The binder covers a mostly helical, largely nonpolar surface of noranthrone monooxygenase from Trichoderma. Alanine, valine and leucine make up much of this patch, alongside tyrosines, a lysine and a tryptophan on a loop. The binder is a 74-residue miniprotein that meets it with two helices.

Target sequence: MNLSGPPLALVATGAIGSAWLSGAIISFSIGGAPAAAAVNQSSAKIWAELYKRGAASMPKFAVGTSLAYILAAYSAYGSGRPWGSYLGASACVLSIVPYTLTVMKDVNGSLHQEAGRDASEETQVSRVRVKGLLDRWITLNLVRGLLPLAGTALGCFAFYHEGF

Starting binder sequence: GPPPPEADEALERAFRRALVFVLTQLLQLLKVIIEQLEEDGDDDDDDQAIYAISVSLYDAASAFKAKLLEELAF

The predicted pose of the binder on its target:
């Protein structure tokens, strides 16, 4: 054990960060996207604005969270402590990227395409399609938000077993 | 007693491999951020600072990953 709290601060930053990130992602499936789906017109444009705002902040938070976990693992390794759960936690947080680029690629593309439609050209058929796309997006995004939460579980288990 | 030397070496290599894997994921995320900021090109001063930090972090993480891979080769 070190004489200060830097390893403790790193683990706490990681665990708090990944839990916050999970909640932030999931909140789009509980509130943000359903709210966009509840309006009759321009649902995809509202979703695109939510997406833009999420894409501007959450990847940066994921970088900071994953770095905290990586540094915690490096500290654990250097001190002869278990490190695998900290790197596992970092991997869980970072897995939102390949999940987004593969699993969510088609639904994100289709929603962006619909968001580009002029509002005066929306039809009842297009509105039904958008609501279906939003329902699919909500489900896939819930799973995406569980990835950093799994990281929090690993970080907390590792922290708990650090001799507390 | 302490584990034999080959167990220590195996642990060290396992740690380096796991770290390479996670750094590869981090580099992928940083690339996404960098490409996003390059596409938006006309944004404010905050985006320029984030771009510079992201590129610096990408370069540092990439160099660290390369060093780990070199060590794993021996």
């Amino acid at each position: 054990m070190n004489l200060s709290g830097p390893p403790l601060a790193l683990v706490a930053t990681g665990a708090i960060g990944s839990a916050w990130l999970s909640g932030a992602i999931i909140s789009f499936s509980i509130g943000g996207a359903p709210a966009a789906a509840a309006v009759n017109q321009s649902s995809a444009k509202i979703w695109a604005e939510l997406y833009k705002r999420g894409a501007a902040s959450m990847p940066k938070f994921a970088v900071g969270t994953s770095l905290a976990y990586i540094l915690a693992a490096y500290s654990a390794y250097g001190s002869g402590r278990p490190w695998g759960s900290y790197l596992g936690a970092s991997a869980c947080v970072l897995s939102i990227v390949p999940y987004t680029l593969t699993v969510m690629k088609d639904v994100n593309g289709s929603l962006h395409q619909e968001a580009g439609r002029d509002a005066s050209e929306e039809t009842q058929v297009s509105r039904v399609r958008v609501k279906g796309l939003l329902d699919r997006w909500i489900t896939l995004n819930l799973v995406r938000g569980l990835l950093p939460l799994a990281g929090t579980a690993l970080g907390c288990f590792a922290f708990y077993h650090e001799g507390f | 007693g302490p584990p034999p030397p080959e167990a220590d070496e195996a642990l060290e290599r396992a740690f380096r491999r796991a770290l390479v894997f996670v750094l590869t994921q981090l580099l992928q995320l940083l690339k996404v951020i960098i490409e996003q900021l390059e596409e938006d090109g006309d944004d404010d001063d905050d985006d320029q600072a984030i771009y510079a930090i992201s590129v610096s972090l990408y370069d540092a993480a990439s160099a660290f990953k390369a060093k780990l891979l070199e060590e794993l080769a021996f």

None of these binders was made or assayed, and every structure and binding effect is a computed prediction. Each mutant is built on the best design so far and compared with it, and its changes carry forward only where stated.

## Mutant 1: A18M

Ala18, on the binder's first helix, rests against target Trp83. Is predicted binding diminished in the A18M mutant?

Yes, greatly. The binder no longer has a reliable modelled placement. A plausible reading is that the space beside target Trp83 fits a methyl group but not methionine's long side chain.

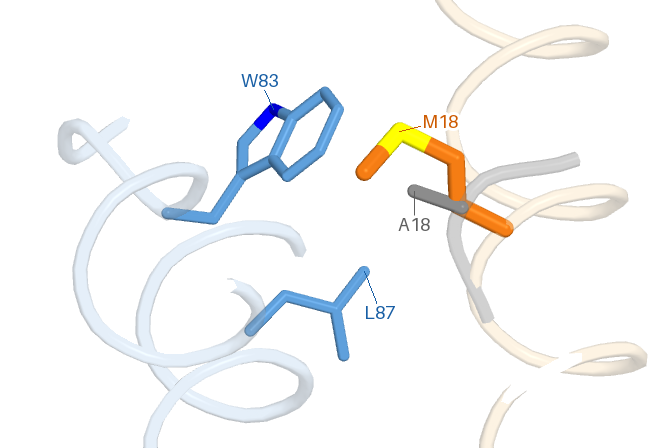
A18M beside target Trp83 and Leu87, with the old side chain gray, the new one orange and target residues blue. In every panel, a dashed line is a polar contact in that particular model; the text follows the consensus of the predictions, so the two can differ.

## Mutant 2: F15V

Binder Phe15, also on the first helix, lies among target Tyr74, Tyr77, Trp83 and Leu87. What's the binding verdict on F15V?

Unfavorable: predicted binding is far weaker, and no dependable bound arrangement emerges. Valine is probably too short to span this aromatic cluster as a phenyl ring does.

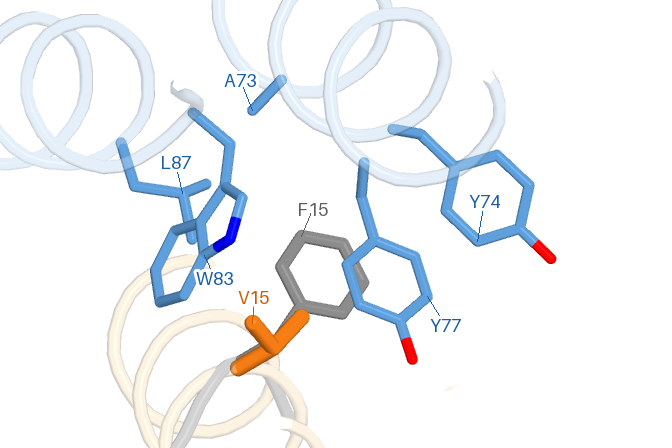
F15V laid onto the earlier design's pose, among target Ala73, Tyr74, Tyr77, Trp83 and Leu87.

## Mutant 3: L11N

Leu11, early in the binder's first helix, touches target Trp83. Does L11N impair binding?

No, it greatly improves predicted binding, and this becomes the best design so far. Asn11 still touches target Trp83 and adds a hydrogen bond to it, although binder Gln25 loses its hydrogen bond and packing with target Ala91. Tryptophan's ring carries an NH, and giving it a polar partner may explain the gain.

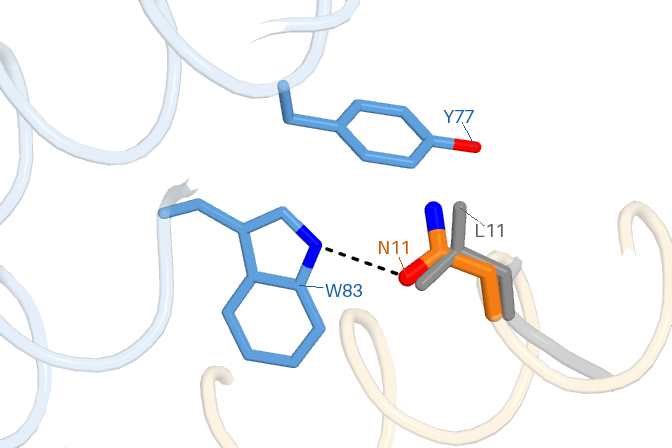
L11N with target Tyr77 and Trp83.

## Mutant 4: F15L, Q28M, I33M, L57N

Binder Phe15 sits in the aromatic cluster, now reaching target Ala73 too. Binder Gln28 touches target Val97, Ile33 meets target Pro59 and Lys60, and second-helix Leu57 meets target Leu67. Is predicted binding diminished when all four change?

Yes, it is diminished. Leu15 retains only target Tyr77 and Trp83, and Asn57 makes no lasting contact. Met28 adds target Pro98, while Met33 keeps isoleucine's partners. Lost packing at binder positions 15 and 57 is a likely cause, but the changes cannot be judged separately.

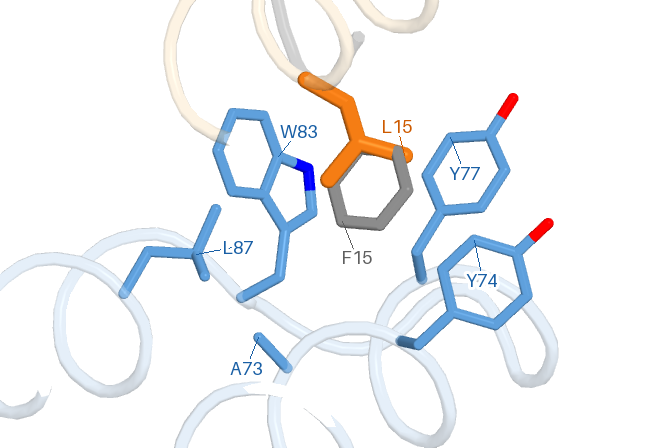
F15L among target Ala73, Tyr74, Tyr77, Trp83 and Leu87.

## Mutant 5: F15L, F21M, L26V, Q28D

Along the binder's first helix, Phe15 fills the aromatic cluster, Phe21 grazes target Ala91, Leu26 contacts target Val63 and Leu94, and Gln28 meets target Val97. What's the verdict on changing them together?

Unfavorable: much weaker computed binding, with no trustworthy placement on the target. Shrinking two nonpolar side chains and putting a charge beside a valine could each contribute.

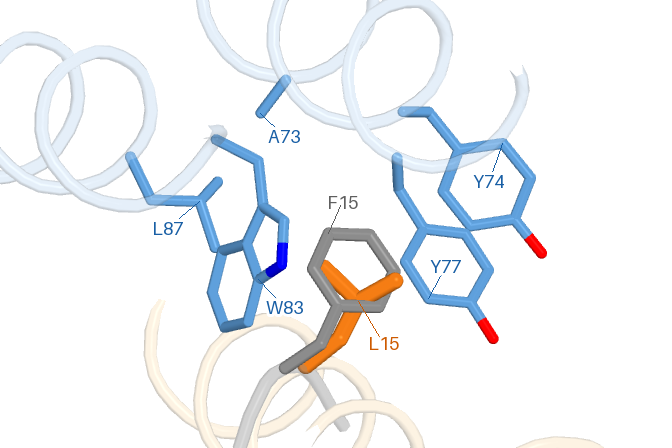
F15L with target Ala73, Tyr74, Tyr77, Trp83 and Leu87.

## Mutant 6: L19F

Binder Leu19 leans on target Leu87 from the first helix. Does L19F impair binding?

No, predicted binding is left about intact, and leucine stays. Phe19 reaches target Ile70 and Tyr74 as well as Leu87, while binder Phe15 loses target Ala73. The gains and the loss may offset each other.

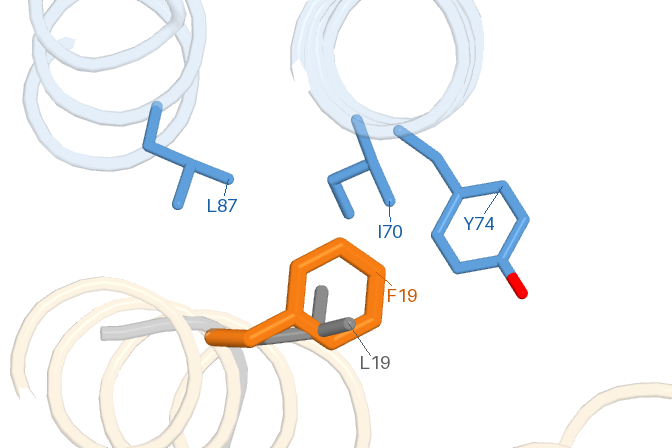
L19F near target Ile70, Tyr74 and Leu87.

## Mutant 7: L26I

Leu26, midway along the binder's first helix, lies against target Val63 and Leu94. Is predicted binding diminished in the L26I mutant?

Yes, sharply. Ile26 keeps target Leu94 but trades Val63 for Leu67, and binder Leu29 loses target Leu94. The two side chains are isomers, so shape is the likely issue: isoleucine branches right beside the backbone, which may fit poorly here.

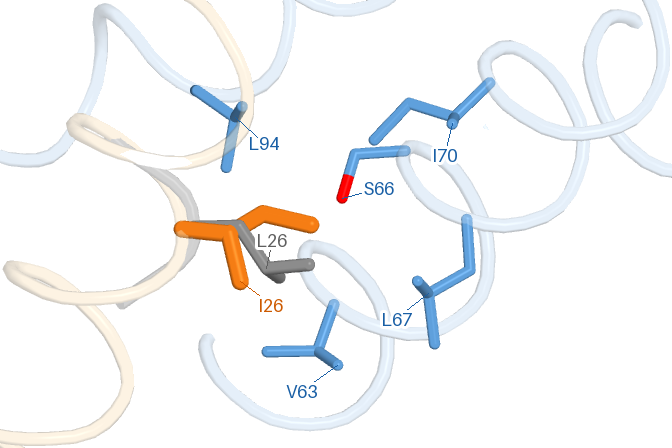
L26I amid target Val63, Ser66, Leu67, Ile70 and Leu94.

## Mutant 8: N11F

Binder Asn11 both touches target Trp83 and hydrogen-bonds to it. What's the binding verdict on N11F?

Unfavorable: binding is expected to be far weaker. Phe11 touches target Trp83 but cannot form the hydrogen bond. Binder Ala14, Ile33 and Gln36 also lose their links to target Trp83, Lys60 and Ala55, respectively. With both leucine and phenylalanine trailing asparagine, this position seems to reward a polar partner over nonpolar bulk.

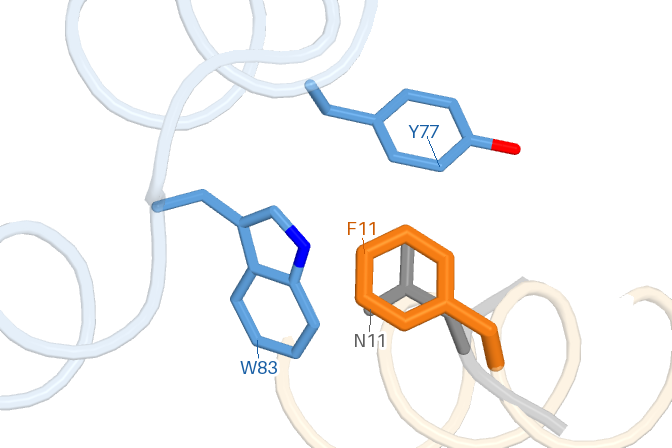
N11F beside target Tyr77 and Trp83.

## Mutant 9: L29A

From the binder's first helix, Leu29 presses against target Pro59, Ala62, Val63, Leu94 and Val97. Does L29A impair binding?

No, it improves predicted binding, and the change is carried forward. Ala29 only brushes target Val63, Leu94 and Val97. However, binder Phe21 and Gln25 now lie against target Ala91, and Gln25 regains its hydrogen bond to that residue's backbone. The smaller side chain may let the helix settle more comfortably, so a residue with many neighbors is not necessarily a good fit.

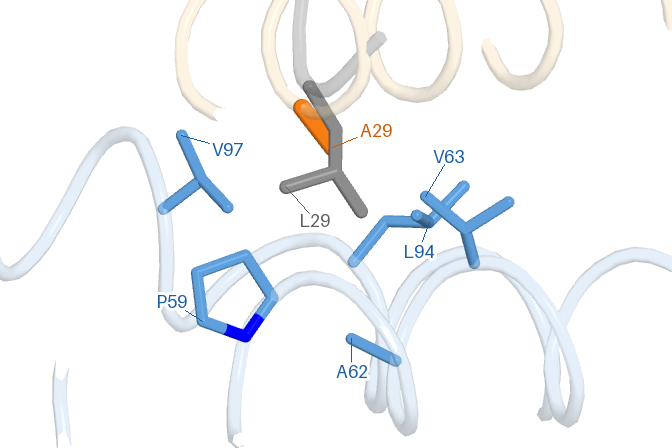
L29A facing target Pro59, Ala62, Val63, Leu94 and Val97.

## Mutant 10: I33K

Binder Ile33, one turn further on, covers target Pro59, Lys60 and Val63. Is predicted binding diminished in the I33K mutant?

Yes, it falls. Lys33 merely skims target Ala55, Ala56 and Pro59, and binder Ile50 loses target Lys60. The change probably costs nonpolar packing while bringing like charges near each other.

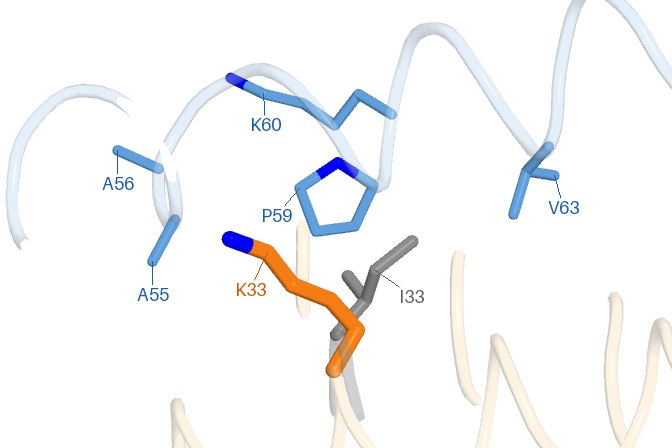
I33K with target Ala55, Ala56, Pro59, Lys60 and Val63.

## Mutant 11: Q36D

Gln36, late in the binder's first helix, hydrogen-bonds to the backbone of target Ala55. What's the binding verdict on Q36D?

Indifferent: no real change is predicted, and glutamine stays. The shorter Asp36 loses the bond and only grazes target Ala55 and Ala56, suggesting that this peripheral bond contributes little.

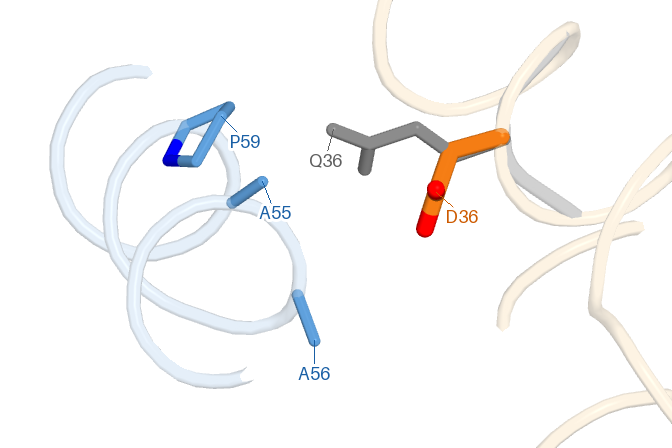
Q36D near target Ala55, Ala56 and Pro59.

## Mutant 12: F15W, L26F, Q28F, F64L

Binder Phe15 occupies the aromatic cluster, Leu26 meets target Val63 and Leu94, and Gln28 now lies along target Val97, Pro98 and Leu101. Phe64, on the binder's second helix, just reaches target Tyr74. Do these four changes impair binding?

No, modelled binding is essentially intact, though none is kept. Trp15 and Phe28 preserve their predecessors' partners, Phe26 adds target Leu67 and Ile70, and Leu64 has no stable contact. Binder Asn11 loses its packing against target Trp83. Larger rings appear tolerated, at least in this combination.

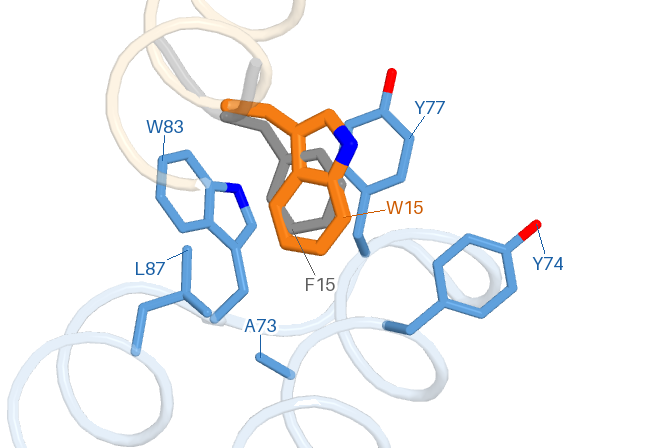
F15W among target Ala73, Tyr74, Tyr77, Trp83 and Leu87.

## Mutant 13: E12V, Q25M, I33V, L57I

Binder Glu12 brushes target Tyr77, and Gln25 touches target Ala91 and Leu94, hydrogen-bonding to the former. Binder Ile33 covers target Pro59, Lys60 and Val63, and Leu57 meets target Leu67. Is predicted binding diminished in this mutant?

No, it is about the same, and the best design so far stands. Val12 rests on target Tyr77, Met25 loses the hydrogen bond but adds target Ser95, Val33 gives up target Val63, and Ile57 holds target Leu67. Small gains and losses may cancel.

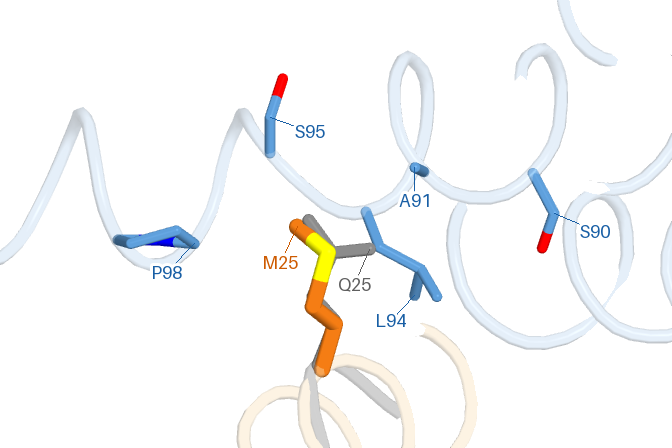
Q25M with target Ser90, Ala91, Leu94, Ser95 and Pro98.

## Mutant 14: A18I, V22P, L26Y, A29I

On the binder's first helix, Ala18 touches target Trp83, Val22 meets target Ile70 and Leu87, and Leu26 meets target Val63 and Leu94. Binder Ala29 skims those last two and target Val97. What's the verdict on this set?

Unfavorable: far weaker predicted binding, without a credible bound arrangement. Proline tends to disrupt a helix, and the other changes add bulk where room may be scarce. No single change can be assigned the blame.

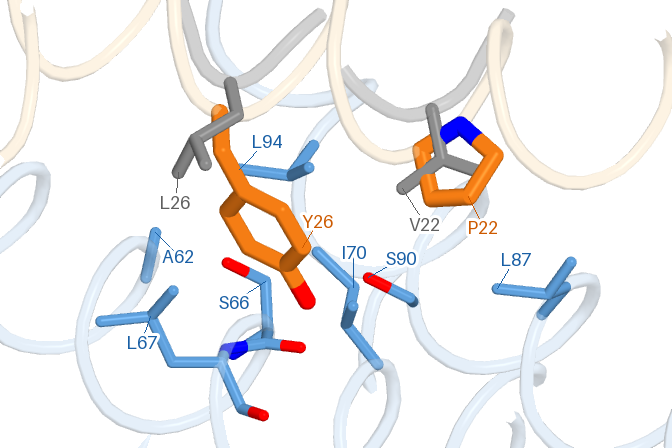
L26Y and V22P laid onto the earlier design's pose, with target Ala62, Ser66, Leu67, Ile70, Leu87, Ser90 and Leu94.

## Mutant 15: I50Y

Ile50, on the binder's second helix, lies against target Lys60. Does I50Y impair binding?

No, computed binding is much the same, and isoleucine stays. Tyr50 touches the same lysine, whose flexible chain can presumably accommodate either shape.

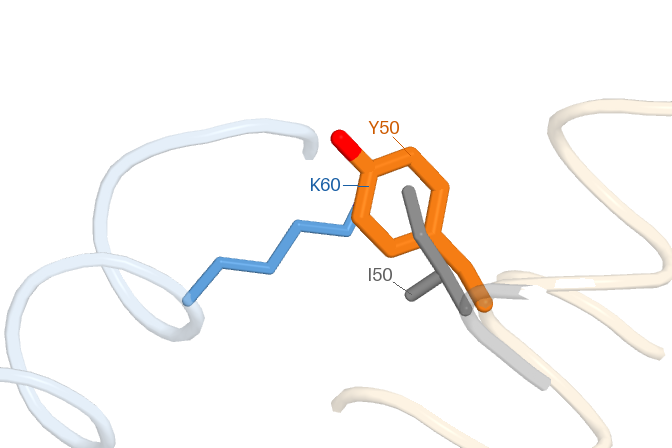
I50Y beside target Lys60.

## Mutant 16: F15V

With Asn11 and Ala29 now in the binder, Phe15 contacts target Ala73, Tyr74, Tyr77, Trp83 and Leu87. Is predicted binding diminished by F15V in this setting?

Yes, severely. Val15 reaches only target Tyr77 and Trp83, and binder Asn11 stops packing against that tryptophan. Improvements elsewhere apparently cannot replace the ring's reach.

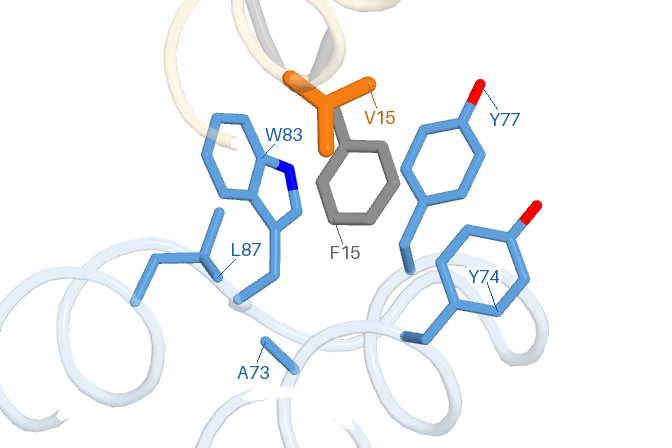
F15V with target Ala73, Tyr74, Tyr77, Trp83 and Leu87.

## Mutant 17: I50V

Binder Ile50 still rests on target Lys60. What's the binding verdict on I50V?

Indifferent: predicted binding hardly moves, and the change is not kept. Val50 maintains the contact. Since larger and smaller side chains fare alike, size seems to matter little here.

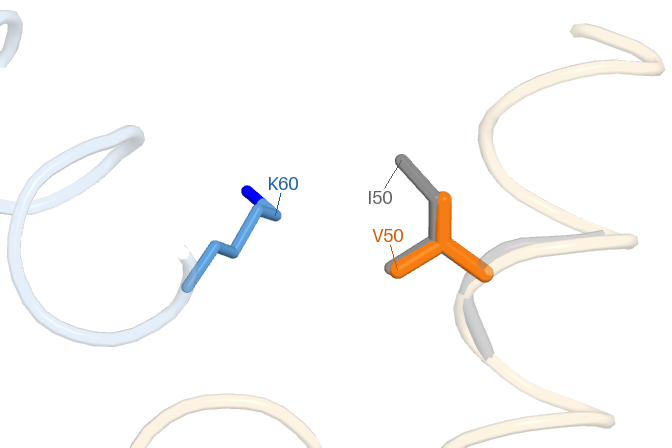
I50V beside target Lys60.

## Mutant 18: D8E, D45E, F64E, F74Q

The binder's Asp8 (first helix), Asp45 (second helix) and Phe74 (terminal loop) have no lasting target contact, while its Phe64 grazes target Tyr74. Do these changes impair binding?

No, they improve predicted binding, and all are kept. Glu64 hydrogen-bonds to target Tyr74, the other new residues still make no consistent contact, and binder Phe21 loses target Ala91. A carboxylate suits a tyrosine hydroxyl, so the new bond is a plausible contributor, but F64E is never tried alone.

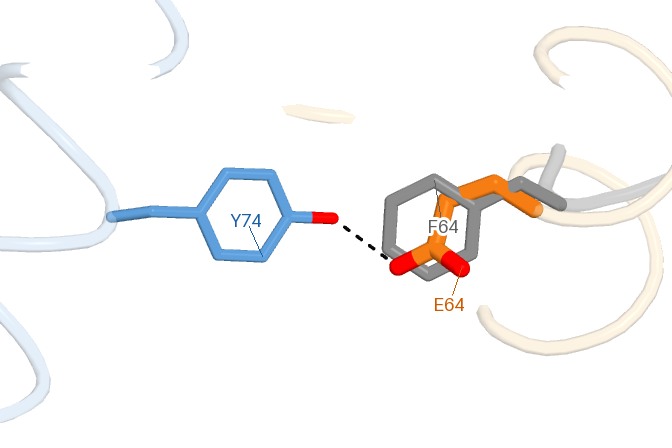
F64E beside target Tyr74.

## What this target wants

The best design overall is mutant 18, which carries D8E, L11N, L29A, D45E, F64E and F74Q. It is predicted to bind far better than the start, with a confidently modelled interface.

Final binder sequence: GPPPPEAEEANERAFRRALVFVLTQLLQALKVIIEQLEEDGDDDEDDQAIYAISVSLYDAASAEKAKLLEELAQ

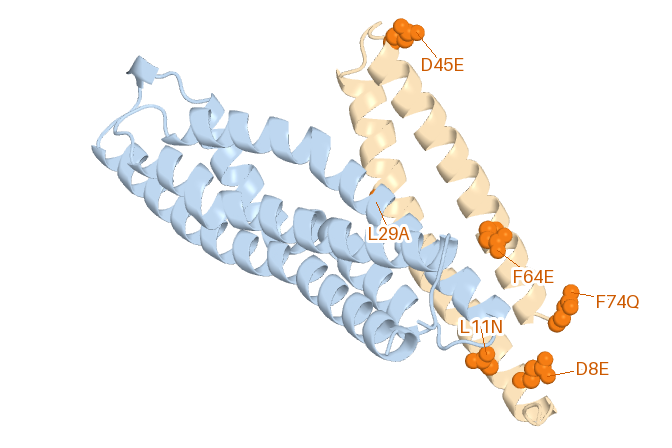
The whole final complex, with the target pale blue, the binder pale orange and side chains that differ from the start as orange spheres.

The predictions favor an interface carried mainly by the binder's first helix. Position 15 needs an aromatic ring to span target Ala73, Tyr74, Tyr77, Trp83 and Leu87. Beside target Trp83, the favored binder residues are a hydrogen-bonding asparagine at 11 and a small alanine at 18. Further along, the predictions prefer leucine at 26 against target Val63 and Leu94, alanine at 29, and a nonpolar side chain such as isoleucine at 33 over target Pro59.

On the binder's second helix, glutamate at 64 offers target Tyr74 a hydrogen bond, though its support comes only from a combined mutant. Binder positions 19, 36 and 50 tolerate the replacements tried.

The predictions argue against shrinking binder position 15, adding bulk at 18 or 29, and placing a large nonpolar residue at 11, a branch next to the backbone at 26, or lysine at 33. Proline within the first helix is also best avoided on general chemical grounds.